# Side chain by side chain: a minibinder for a YCII-related protein

The starting design was an 83-residue minibinder that laid two helices across a mostly helical face of its target, a YCII-related domain-containing protein from Bacteroidota. All structures and binding changes here were predicted by computer, not measured.

Target sequence: MFIIALTYKVPVSEADKHLQAHILFIEKYFAEGVFLLSGKKVPRTGGIILAQCDSREKLEILIREDPFFDFGVADFEITEFHATKAGNGLENLLD

Starting binder: SRLRREFKRLGEEIMENFQRLMKLYRATGDEEFYMEGASELALLFRMLQEAAEEGDDRLMEEVKRRLEELKRAIRRGEERARR

Here is the predicted structure of the unmutated complex.
């Protein structure tokens, strides 16, 4: 299980040029079951994605498809963790 | 199944044209076309998901038709960028 933290490197006006392209990337990987949850940070300095992927290496490859990565809109930080406890309705995510 | 294969094929085609659109933006700086094209591809992907989930052949054909229109526009932009 992985957390992907995005931190914006550019003003919102520049990020907005890539927003629909970023949304397409996000929706593709939700449809494939790789992304499980995404949202905006508070304060809005970037975003968070919860991902389920076979390896860190595979995740790093797919991130390169994101225009936020490709055009330098955001820095990406990947944290791997083992899911050992889950709330109601999320038990299928456990290790 | 036929719908699963179509979803996979069209999804891959949408992503291929997304890469073409990004490359064209890098070459031309045409922000309006990039933003409009990305919006269309994102909408087409959502329509594709719905068509596959609902078994909606009419919606699937709409996705195909609109994708072909966008591909022609991208190709025209690519041809202009080579000149």
């Amino acid at each position: 299980m992985f957390i992907i933290a995005l931190t914006y490197k550019v003003p919102v006006s520049e990020a907005d040029k890539h927003l629909q392209a970023h949304i397409l990337f996000i929706e593709k990987y939700f449809a494939e079951g790789v992304f499980l949850l995404s949202g905006k940070k508070v304060p809005r300095t970037g975003g968070i994605i919860l991902a389920q992927c076979d390896s860190r290496e595979k995740l790093e490859i797919l991130i390169r498809e994101d225009p936020f990565f490709d055009f330098g809109v955001a820095d990406f930080e990947i944290t791997e963790f083992h899911a050992t406890k889950a709330g109601n309705g999320l038990e299928n995510l456990l290790d | 199944s036929r719908l699963r294969r179509e979803f996979k094929r069209l999804g891959e085609e949408i992503m291929e044209n997304f890469q073409r659109l990004m490359k064209l933006y890098r070459a031309t700086g045409d922000e309006e076309f990039y933003m409009e094209g990305a919006s269309e591809l994102a909408l087409l992907f959502r329509m594709l998901q719905e068509a596959a989930e609902e078994g909606d052949d009419r919606l699937m054909e709409e996705v195909k038709r609109r994708l072909e229109e966008l591909k022609r526009a991208i190709r025209r932009g690519e041809e202009r960028a080579r000149r």

On the binder's first helix, I14, M15 and F18 gathered around target L24, while M22, Y25 and R26 met target F71. From the second helix, E31, Y34 and M35 covered target K17 and H18, and F45 and R46 reached target E27.

Each trial made one or two replacements in the reference, the best binder up to that point.

## Trial 1: M35A and A42K

For M35A with A42K, the predicted outcome was a large loss of affinity. On the second helix, M35 had rested against target K17, and A42 had grazed target Q20, L24 and E27. The variant could not be placed reliably on the target. Shortening the methionine or bringing a charge near target L24 could each have been responsible.

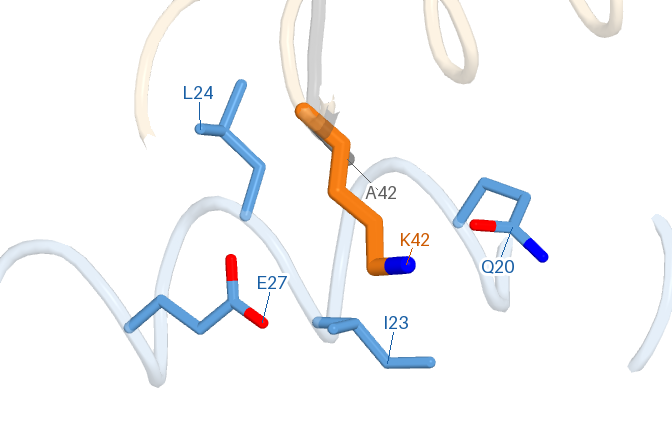
A42K near target Q20, I23, L24 and E27, with the old side chain gray, the new one orange and target residues blue. Here and below, any dashes link polar atoms that lie close in one sampled model; the text counts only contacts that most of the models share.

## Trial 2: I14Y

Relative to the reference, I14Y was predicted to be detrimental to binding. The first-helix isoleucine had leaned on target L24, whereas tyrosine found no lasting partner. Binder M15 also lost L24, though other contacts appeared. The larger, more polar ring may have fitted this hydrophobic spot poorly.

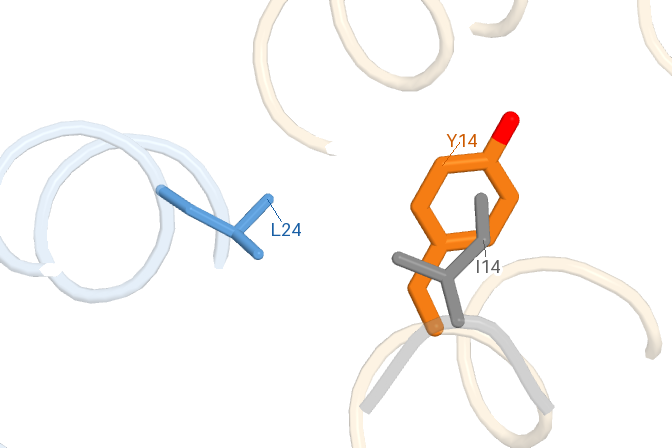
I14Y beside target L24.

## Trial 3: E12D and A42L

With E12D and A42L, the binder's modelled hold was much stronger, and this variant became the reference. Leucine settled against target I23 and L24, spanning a gap that alanine had scarcely reached across. On the first helix, E12 had lacked a stable partner, and D12 sat near the similarly negative target E32. Added hydrophobic packing seems the likelier explanation, but neither replacement was tested alone.

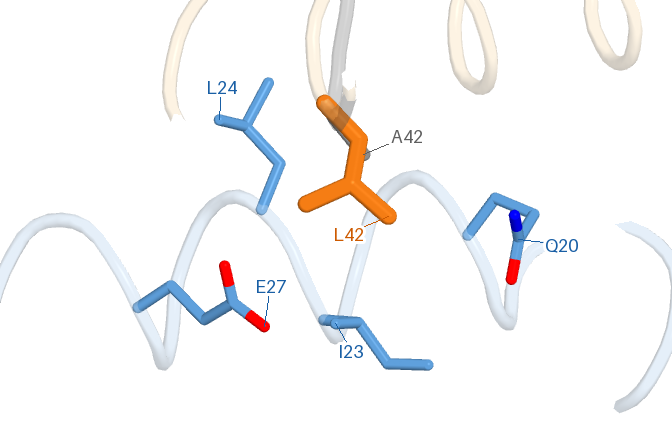
A42L with target Q20, I23, L24 and E27.

## Trial 4: F45L and R46Y

The binder bearing F45L and R46Y fell far below the reference in predicted binding. F45 had stretched across target L24, E27, K28 and A31, of which leucine kept only L24. Tyrosine gave up arginine's salt bridge to target E27 and merely brushed the surface. Either loss, or both, could have mattered.

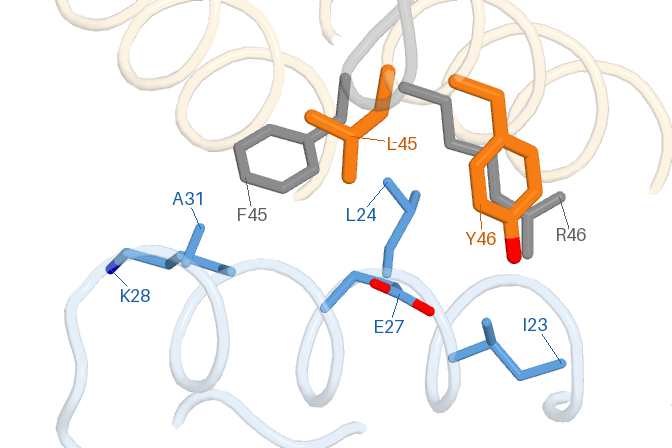
F45L and R46Y facing target I23, L24, E27, K28 and A31.

## Trial 5: A38S

For A38S, the prediction was a gain of affinity, and the replacement was kept. Both side chains sat on the second helix against target Q20 and A21, but binder L42 now reached Q20 too. Serine adds a hydroxyl with little bulk. No new hydrogen bond appeared, so a snugger fit is only a tentative explanation.

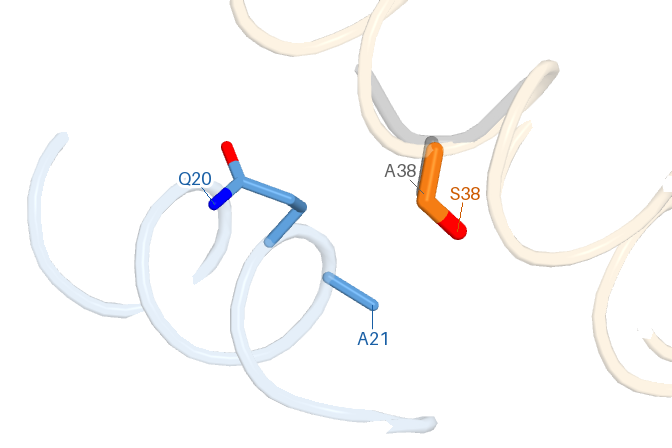
A38S against target Q20 and A21.

## Trial 6: F18L

F18L was predicted to benefit binding and joined the reference. Leucine retained target A21 and L24 while letting go of P67. Along the same helix, binder F7 gained target A31, and binder M15 gained target F25 and E65. The smaller hydrophobic side chain may have let the first helix settle more closely.

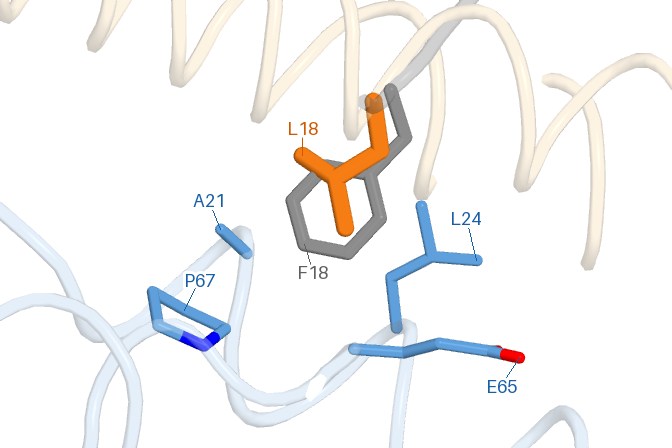
F18L among target A21, L24, E65 and P67.

## Trial 7: R26K

In the R26K variant, the computed hold was essentially unchanged, so arginine stayed. Lysine preserved the salt bridge to target D70 and the contact with F71, but dropped a hydrogen bond to the D70 backbone. A long, positive side chain apparently sufficed.

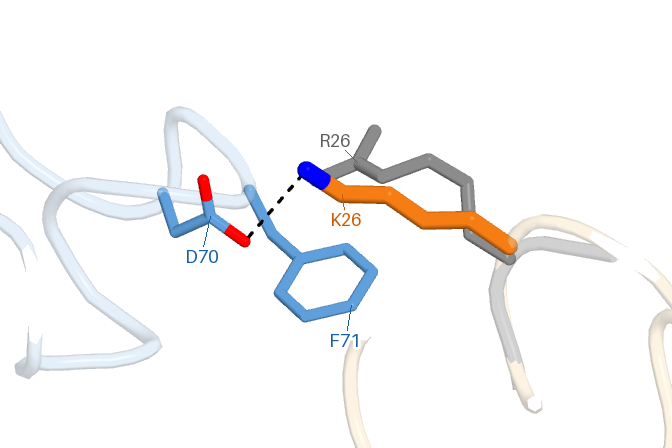
R26K beside target D70 and F71.

## Trial 8: F7A and R26K

The binder bearing F7A and R26K performed like the reference in the predictions, and neither replacement was kept. Lysine behaved as before. Alanine lost the phenyl ring's contact with target A31, and binder S38 slipped away from target Q20, suggesting that both contacts were dispensable.

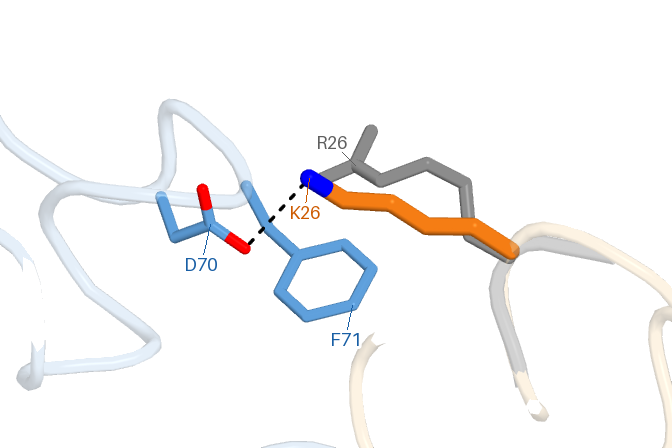
The R26K replacement of this pair, with target D70 and F71.

## Trial 9: S38I

For S38I, the predicted outcome was a loss of affinity. Isoleucine still met target Q20 and A21, but binder M15 and Q19, on the other helix, lost their packing against target E65. A bulky, branched side chain here may have nudged the binder out of position.

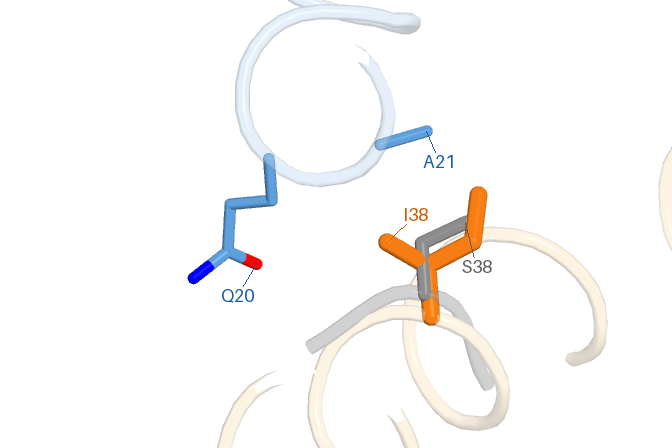
S38I against target Q20 and A21.

## Trial 10: M15L

M15L was predicted to be neutral for binding and was not adopted. Methionine had touched target L24, F25 and E65, while the similarly hydrophobic leucine met target Y29 instead. The contacts alone do not explain why that exchange mattered so little.

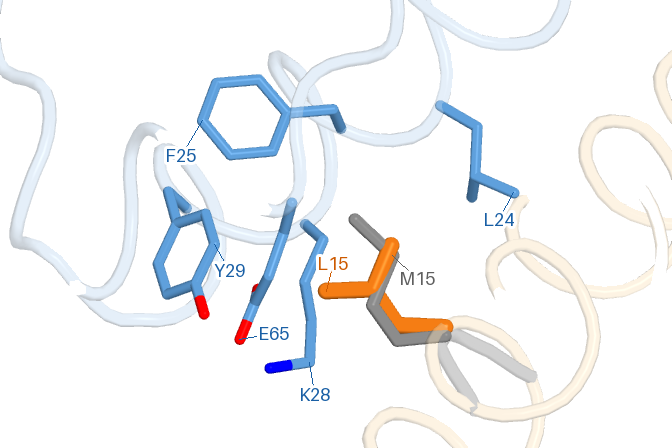
M15L among target L24, F25, K28, Y29 and E65.

## Trial 11: M35I

With M35I, the modelled hold stayed about the same, and the reference kept methionine. Both residues lay against target K17, whose long hydrocarbon stem can plausibly accommodate either nonpolar shape.

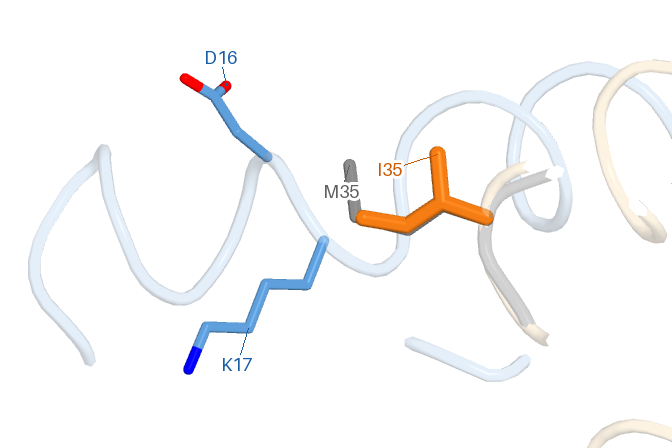
M35I near target D16 and K17.

## Trial 12: S39K

The binder bearing S39K roughly matched the reference in predicted binding, so serine remained. Either side chain only skimmed target Q20 from the second helix, probably leaving the added charge in solvent.

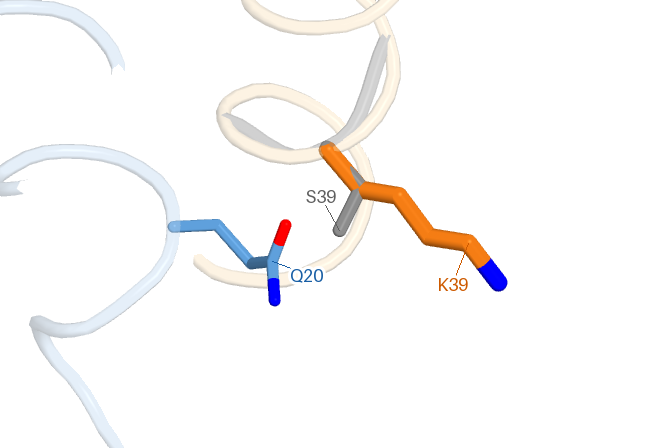
S39K beside target Q20.

## Trial 13: S39A and R46Q

For S39A with R46Q, no real change in affinity was predicted, and neither was carried forward. Alanine, like serine, hardly reached target Q20. Glutamine replaced the salt bridge to target E27 with a hydrogen bond, suggesting that a neutral polar partner could serve there.

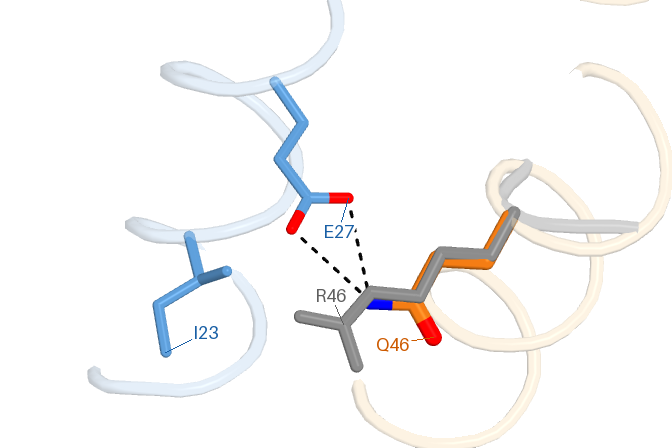
R46Q with target I23 and E27.

## Trial 14: L42I and F45N

Together, L42I and F45N were predicted to harm binding. Isoleucine kept leucine's contacts with target Q20, I23 and L24. Asparagine retained target L24 but lost E27, K28 and A31, and binder F7 also left A31. Despite new contacts elsewhere, removing the broad ring at position 45 seems the likelier cause, though the pairing leaves this unproven.

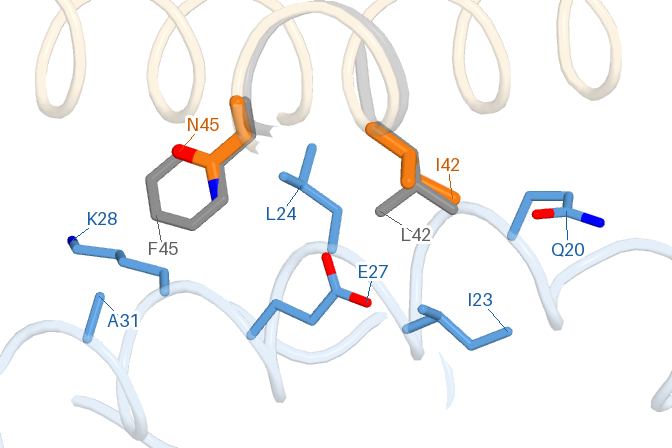
L42I and F45N facing target Q20, I23, L24, E27, K28 and A31.

## Trial 15: L41V

In the L41V variant, the computed hold was about the same, and the reference stood. On the second helix, valine made fuller contact with target L24 than leucine had, and binder K8 gained packing against target E32. Extra contacts did not translate into a better prediction.

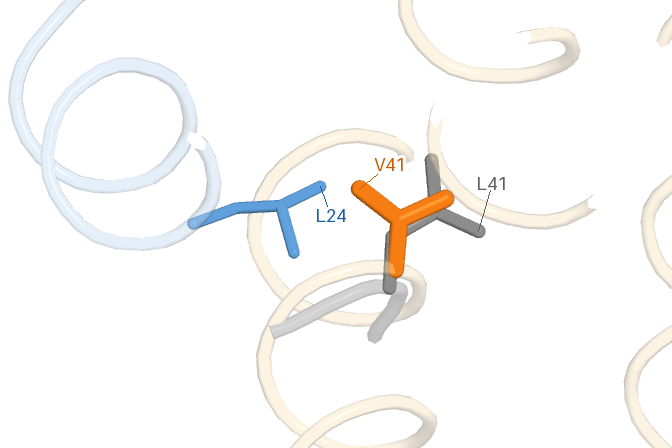
L41V beside target L24.

## Trial 16: K8Y

The binder bearing K8Y was predicted to perform like the reference and was set aside. The first-helix lysine had formed a salt bridge with target E32 while sitting near the positive target K28. Tyrosine simply rested against E32, so losing an attraction and a repulsion may have balanced out.

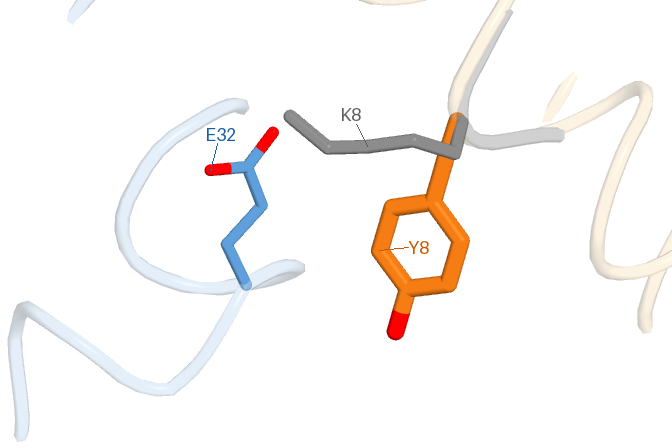
K8Y beside target E32.

## Trial 17: Q19H

For Q19H, predicted affinity was essentially unchanged, so glutamine stayed. Histidine reproduced this first-helix residue's contact with target E65, including the hydrogen bond to its backbone, although binder M15 lost E65. Either hydrogen bond donor seemed adequate.

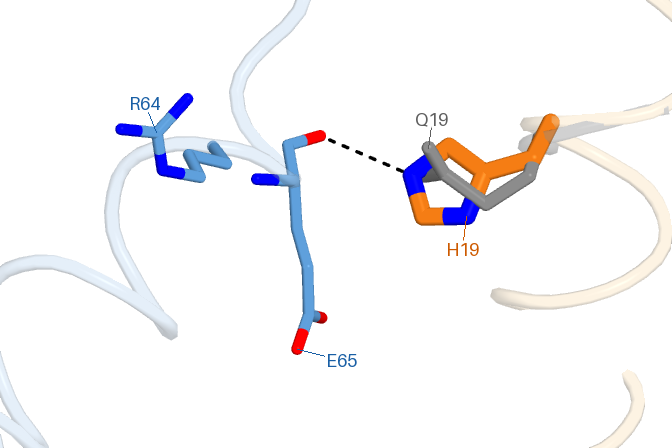
Q19H near target R64 and E65.

## The final design: E12D, F18L, A38S and A42L

The best design was the reference established in trial 6, with predicted binding far better than that of the start.

Final binder: SRLRREFKRLGDEIMENLQRLMKLYRATGDEEFYMEGSSELLLLFRMLQEAAEEGDDRLMEEVKRRLEELKRAIRRGEERARR

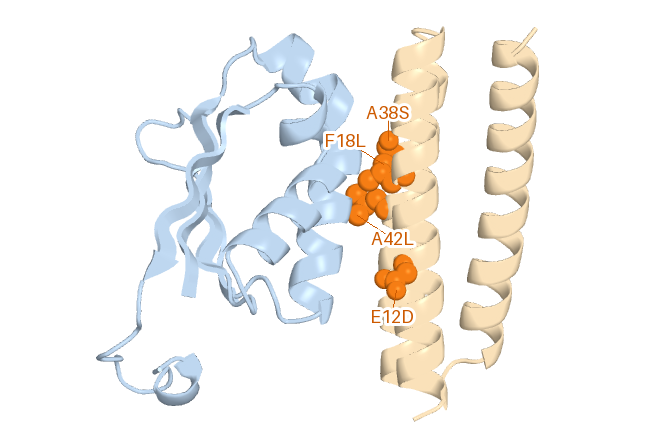
The final complex, with the target pale blue, the binder pale orange and side chains that differ from the start as orange spheres.

## What this target wants from a binder

The predictions favor hydrophobic side chains around target L24: isoleucine at binder position 14, leucine at 18 and, judging from paired replacements, leucine at 42 and phenylalanine at 45. At binder position 38, facing target Q20 and A21, they prefer serine to both alanine and isoleucine.

Around that center, the predictions allow more choice. The binder can carry methionine or leucine at 15, methionine or isoleucine at 35, a positive side chain at 26 for target D70, and hydrogen bond donors at 19 and 46 for target E65 and E27. Binder positions 7, 8, 39 and 41 tolerated what was tried. Binder M22, Y25, E31 and Y34 also line the interface but were never varied.

The predictions argue against tyrosine at binder position 14 and branched bulk at 38. They also disfavor pairing alanine at 35 with lysine at 42, and both combinations that removed the aromatic ring at 45.